Designing a minibinder against phosphoribosyl-ATP pyrophosphatase

A tyrosine just after a loop gives this site its character, offering a binder both its ring and its backbone. It belongs to the target, phosphoribosyl-ATP pyrophosphatase from Alkalilimnicola ehrlichii. All structures and outcomes here are computed predictions about the interface, not measurements.

Target: MSEQRDILKALAEVLEERRQADPATSYVAKLHHKGLDAILKKVGEEATEAVVAAKGGDRSQVIYETADLWFHSLIMLSACDAGPDDVLAELERRFGLSGIDEKAARNGQ

Starting binder, 81 residues: SRFAGLSDDEVARIVAEIAREMIEEAKRNGESASSFFRRARRTIASLGLSDRRKREALRVVKFNVYLNGPPDVAEQFARLQ

That tyrosine is the target's Tyr27. The binder's Tyr66, Pro71 and Ala74 surround it, and its Gly69 makes a backbone-to-backbone hydrogen bond with it. Nearby, the binder's Phe63 rests on target Leu11 and Phe71. Every substitution below is in the binder, and each mutant is compared with the parent sequence, the best design so far.

1. The first mutant combines p.Asn68Ala and p.Pro71Gly. Asn68 hydrogen-bonds to target Arg18, while Pro71 lies against target residues Ala24 through Tyr27 and Lys30. The pair yields a binder predicted to grip far less firmly than the parent sequence. No reliable pose emerges; losing a hydrogen bond and a rigid ring together may be responsible.

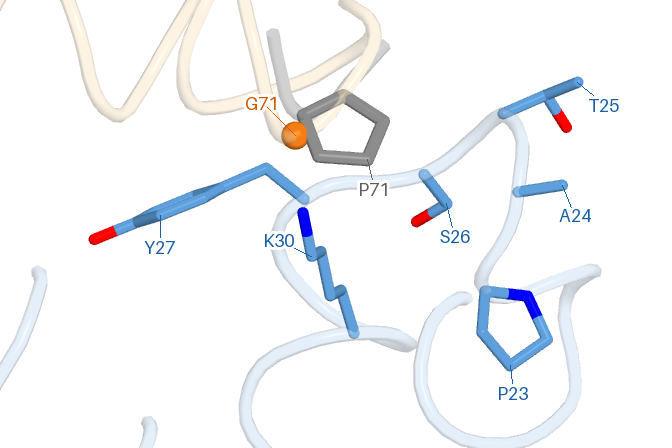
Close-up of p.Pro71Gly with target Ala24 to Tyr27 and Lys30, showing the old side chain in gray, the new in orange and target residues in blue. Only one of the repeated predictions is pictured each time, with dashes for its possible hydrogen bonds; only those that persist from model to model count as bonds in the text.

2. Next come p.Ala74Pro, p.Ala78Lys and p.Gln81Phe. Ala74 sits on target Tyr27, Ala78 grazes target Lys42, and Gln81 grazes target Glu49 and Gln61. In the prediction, this mutant underperforms the parent sequence. Its placement is uncertain. Proline could distort the fourth helix, but no substitution is isolated.

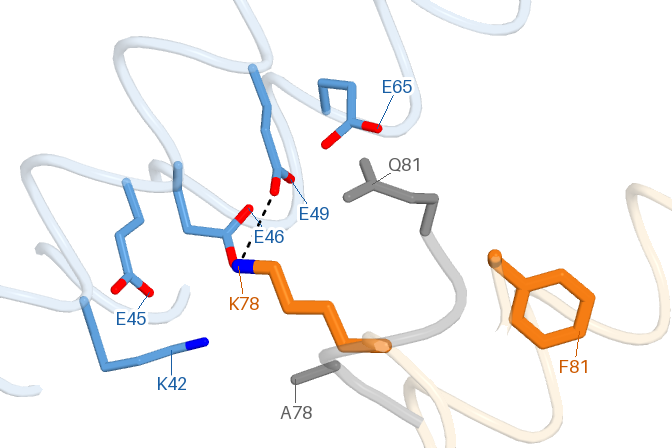
Substitutions p.Ala78Lys and p.Gln81Phe with target Lys42, Glu46 and Glu49.

3. Here p.Pro71Phe and p.Ala78Asp replace the proline beside the target's loop and the alanine near its Lys42. If the binder takes on both, engagement will likely be impaired. Phe71 only skims target Tyr27, and Asp78 finds no lasting partner. Binder Asp72 takes over from Ala74 on that tyrosine, and Pro70 gains a backbone hydrogen bond to target Lys30. The larger ring may fit poorly, shifting the helix.

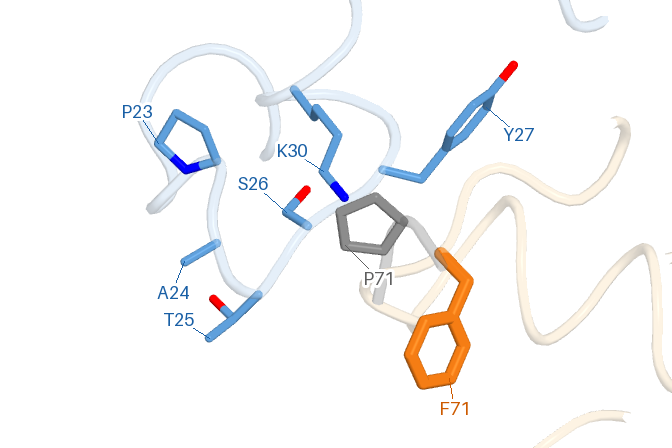
Substitution p.Pro71Phe with target Ala24 to Tyr27 and Lys30.

4. Substitutions p.Pro70Val and p.Pro71Phe remove consecutive prolines, the first lightly touching target Thr25 to Tyr27, the second seated against them. This mutant is predicted to bind far less tightly than the parent sequence. No dependable pose is found, perhaps because the turn loses too much rigidity.

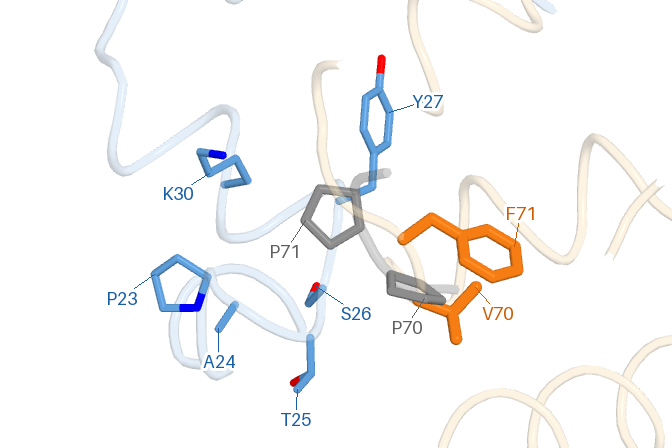
Substitutions p.Pro70Val and p.Pro71Phe, overlaid on the earlier pose, with target Ala24 to Tyr27.

5. With p.Lys27Leu and p.Ala33Gly, the affected residues are Lys27, which brushes target Thr25, and Ala33, which has no stable contact. The resulting binder is expected to grip more firmly. Leu27 settles against target Thr25, plausibly covering its methyl group, while Gly33 stays off the interface. Their contributions cannot be separated, and both enter the parent sequence.

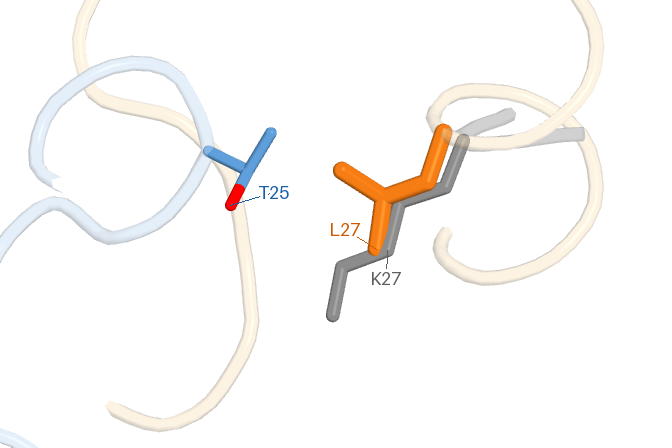
Substitution p.Lys27Leu with target Thr25.

6. This mutant carries p.Leu27Tyr, p.Arg59Ala and p.Tyr66Arg. Leu27 touches target Thr25; Arg59 hydrogen-bonds to target Ser60 and Gln61 and lies along Tyr64; Tyr66 contacts target Tyr27, Phe71 and His72. Computationally, it falls far short of the parent sequence. The binder's new Tyr27 hydrogen-bonds to the backbone of target Thr25, and Arg66 forms salt bridges with target Glu46 and Asp68. However, Arg66 also approaches the positive target Lys42, Ala59 makes no hydrogen bonds, and binder Lys62 loses its bond to target Tyr64. These costs may outweigh the gains.

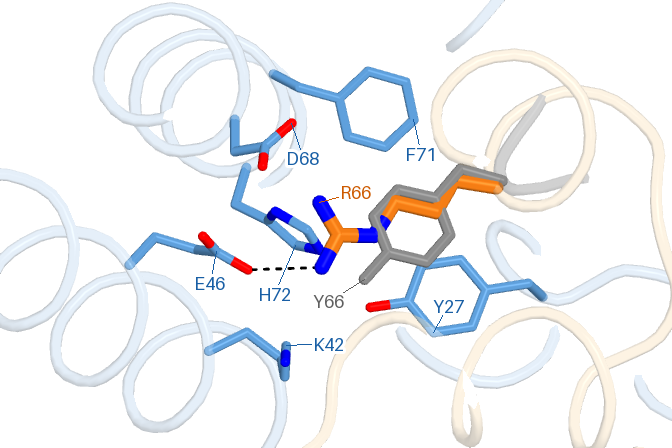
Substitution p.Tyr66Arg with target Lys42, Glu46 and Asp68.

7. Substitution p.Lys62Arg alters a lysine that hydrogen-bonds to target Tyr64 and forms a salt bridge with target Asp68. Engagement will likely be weakened. Arginine keeps both interactions and adds packing on that tyrosine, so the contacts do not explain the result.

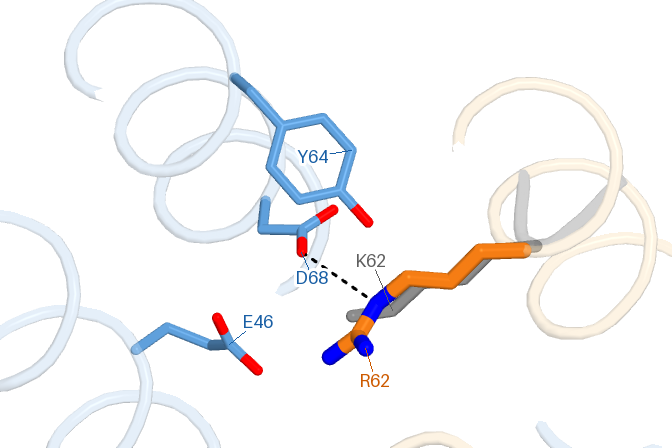
Substitution p.Lys62Arg with target Glu46, Tyr64 and Asp68.

8. Now consider p.Leu67Val and p.Glu75Leu. Leu67 rests on target Val14 and hydrogen-bonds through its backbone to target Arg18; Glu75 grazes target Lys34. Predicted binding is less tight than for the parent sequence. Val67 keeps the backbone bond but trades target Val14 for Phe71, and Leu75 has no persistent contact. Valine may be too short here.

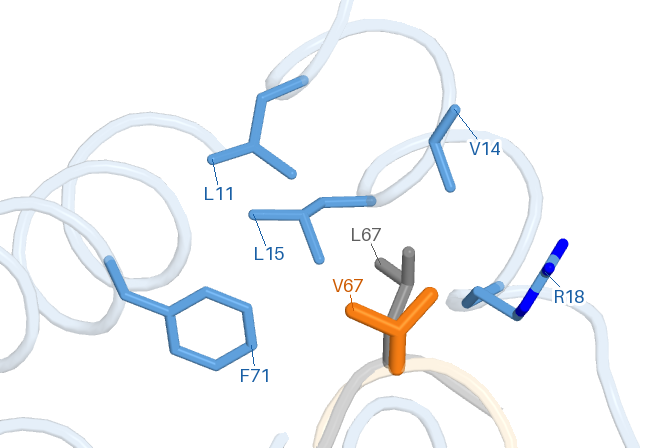
Substitution p.Leu67Val with target Val14, Arg18 and Phe71.

9. Substitutions p.Pro70Gly and p.Glu75Ala remove a proline now resting on target Thr25 and the glutamate near target Lys34. They yield a much weaker modelled grip. The pose shifts: binder Arg59 loses target Ser60, Gln61 and Tyr64, and binder Arg20 comes against the like-charged target Arg18. A looser turn could allow this drift.

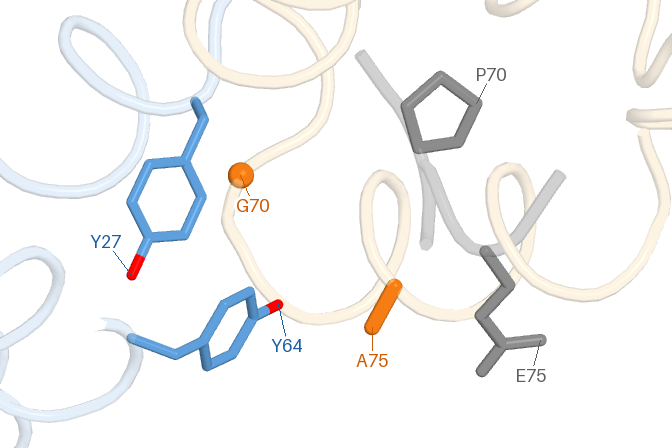
Substitutions p.Pro70Gly and p.Glu75Ala with target Tyr27 and Tyr64, the old binder overlaid on the new pose.

10. Together, p.Tyr66Ala, p.Asn68Glu and p.Ala78Asn change residues facing the target's aromatic cluster, Arg18 and Lys42, respectively. The mutant is predicted to underperform the parent sequence by a wide margin. Ala66 retains only target Phe71, and neither Glu68 nor the Leu67 backbone hydrogen-bonds to target Arg18. A new bond from Asn78 to target Tyr27 apparently cannot compensate.

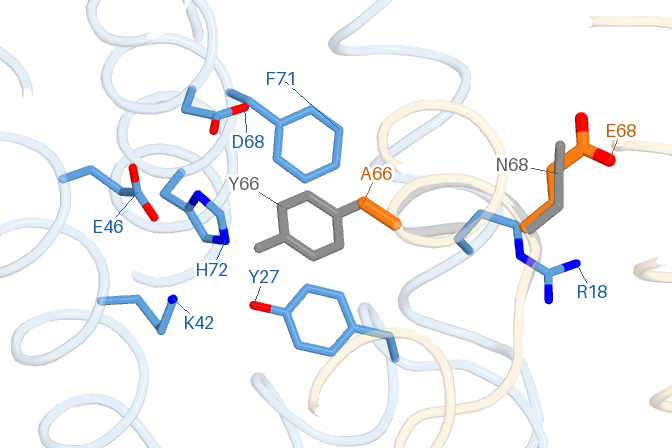
Substitutions p.Tyr66Ala and p.Asn68Glu with target Arg18, Tyr27, Phe71 and His72.

11. This mutant combines p.Arg59Gln, p.Pro71Val and p.Gln81Phe. Arg59 bonds to target Ser60 and Gln61, Pro71 contacts target Thr25, Tyr27 and Lys30, and Gln81 skims target Gln61 and Tyr64. Engagement will likely suffer. Gln59 loses both hydrogen bonds, binder Lys62 loses its own, Val71 leaves target Tyr27, and Phe81 makes only glancing contacts. These losses seem to outweigh a new salt bridge from binder Glu75 to target Lys30.

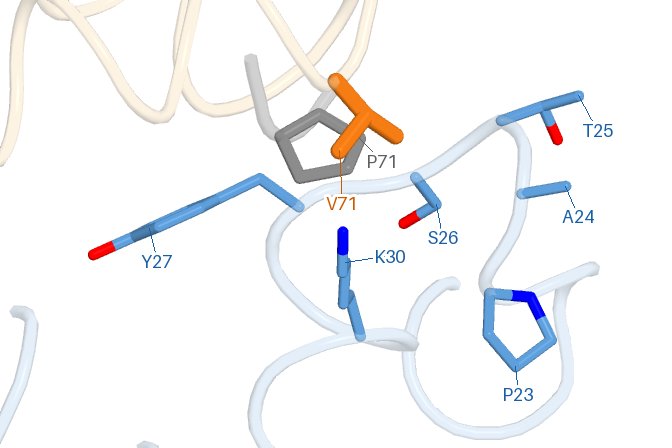
Substitution p.Pro71Val with target Ala24 to Tyr27 and Lys30.

12. Substitution p.Leu80Asp changes a leucine in marginal contact with target Tyr64. This mutant is computed to bind less tightly than the parent sequence. Asp80 makes no consistent contact; a charge may be unwelcome here, though the contacts reveal little.

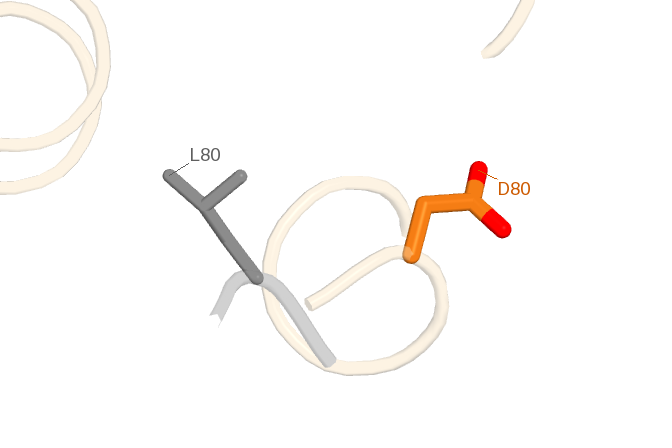
Substitution p.Leu80Asp, with the old binder overlaid on the new pose and no target residue close enough to draw.

13. Next are p.Arg59Met, p.Leu67Trp and p.Gln81Tyr, replacing the partner of target Ser60 and Gln61, the leucine on target Val14, and the terminal residue near target Tyr64. The predicted grip is far weaker. No trustworthy pose results. Methionine cannot reproduce arginine's hydrogen bonds, and tryptophan may crowd the site.

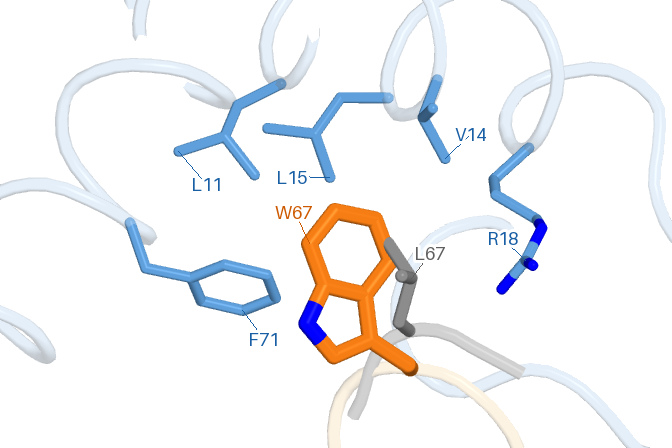
Substitution p.Leu67Trp with target Leu11, Val14, Leu15 and Phe71.

14. On its own, p.Pro70Met replaces the proline against target Thr25. In the model, the mutant badly underperforms the parent sequence. Met70 still touches that threonine, but binder Leu27 no longer does. With the valine and glycine mutants, this suggests that proline's backbone constraint matters more than the contact itself.

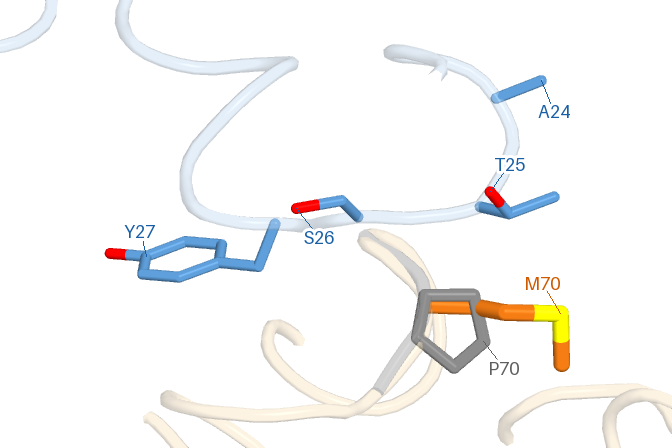
Substitution p.Pro70Met with target Ala24 to Tyr27.

15. Substitution p.Asn64His affects a third-helix residue with no regular target contact. Engagement will likely be enhanced. His64 has no such contact either, leaving the gain unexplained. It joins the parent sequence.

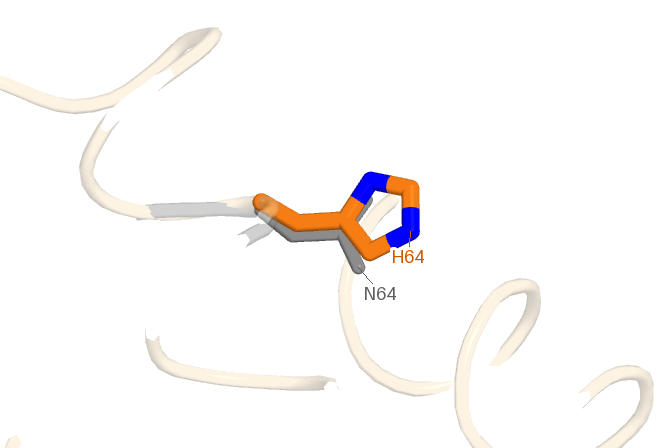
Substitution p.Asn64His, with no target residue close enough to draw.

16. Substitution p.Arg59Leu changes only the arginine that meets target Ser60, Gln61 and Tyr64. This mutant is predicted to bind far less tightly. Leu59 still lies on the tyrosine, but both hydrogen bonds vanish, as does the one from binder Lys62. Arginine's long reach and polar tip probably matter, consistent with every replacement tried here.

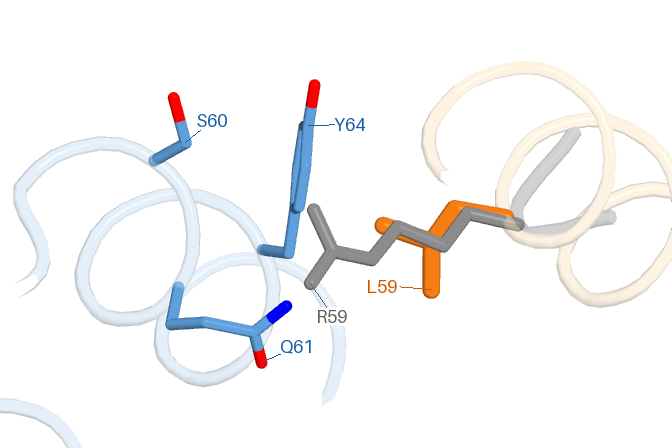
Substitution p.Arg59Leu with target Ser60, Gln61 and Tyr64.

17. Substitution p.Tyr66Gln removes the ring set among target Tyr27, Phe71 and His72. It yields a binder expected to grip about as firmly as the parent sequence. Gln66 keeps the first two contacts and hydrogen-bonds to target Asp68, perhaps offsetting the loss of the histidine. The parent sequence retains tyrosine.

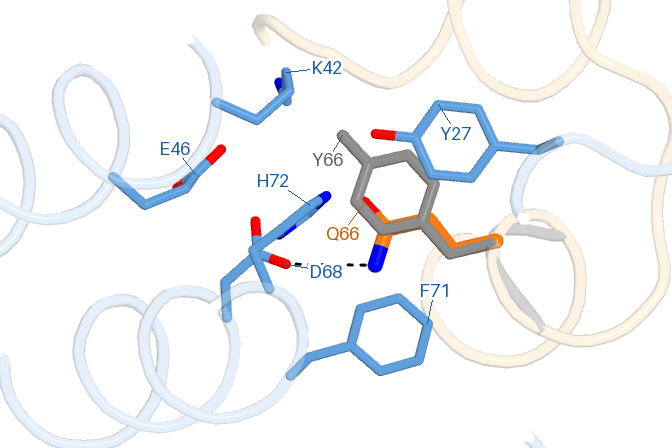
Substitution p.Tyr66Gln with target Tyr27, Asp68, Phe71 and His72.

18. This mutant carries p.Ile18Arg, p.Pro71Glu and p.Val73Thr. Ile18 and Val73 lack stable target contacts, while Pro71 touches target Thr25 to Tyr27 and Lys30. It is predicted to outperform the parent sequence. Glu71 stays against target Tyr27 and Lys30 and adds a salt bridge to target Lys34; the other two remain off the interface. Charge complementarity is a plausible reason, though untested alone. All three are kept.

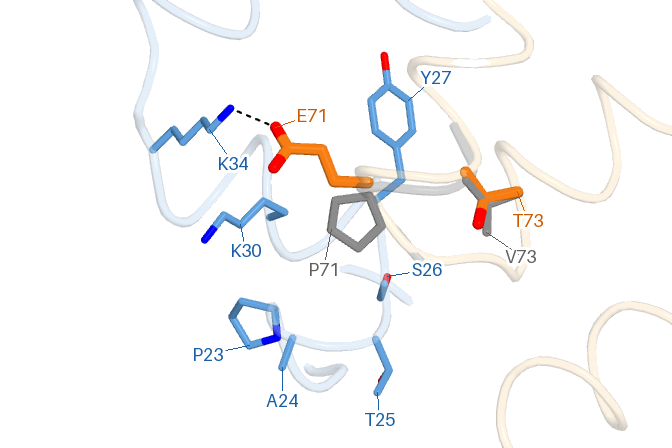
Substitutions p.Pro71Glu and p.Val73Thr with target Tyr27, Lys30 and Lys34.

Mutant 18 is the best design overall, carrying p.Ile18Arg, p.Lys27Leu, p.Ala33Gly, p.Asn64His, p.Pro71Glu and p.Val73Thr. Its interface is confidently modelled, and its predicted binding is far better than that of the starting binder.

Final sequence: SRFAGLSDDEVARIVAERAREMIEEALRNGESGSSFFRRARRTIASLGLSDRRKREALRVVKFHVYLNGPEDTAEQFARLQ

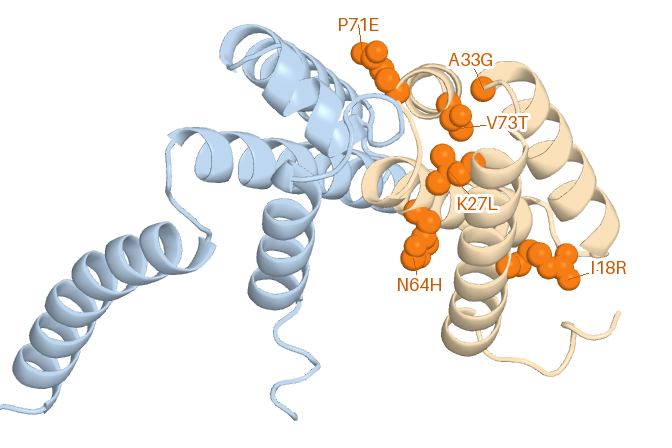
The final complex, with the target pale blue, the binder pale orange and side chains that differ from the start as orange spheres.

For this target, the predictions favor a third helix with Arg59 reaching target Ser60 and Gln61, and Lys62 pairing with target Tyr64 and Asp68. The binder's Phe63 and Leu67 cover the hydrophobic patch at target Leu11, Val14 and Phe71, while its Leu67 backbone and Asn68 hold target Arg18. Binder position 66 accepts tyrosine or glutamine.

Around target Tyr27, the models favor keeping the binder's Gly69, Pro70 and small Ala74. On the evidence of combined substitutions, they also favor leucine at binder position 27 against target Thr25, and glutamate at binder position 71 facing the target's lysines. The clearest changes to avoid are stripping the polar tip from binder Arg59, replacing Pro70, swapping Lys62 for arginine and putting aspartate at position 80.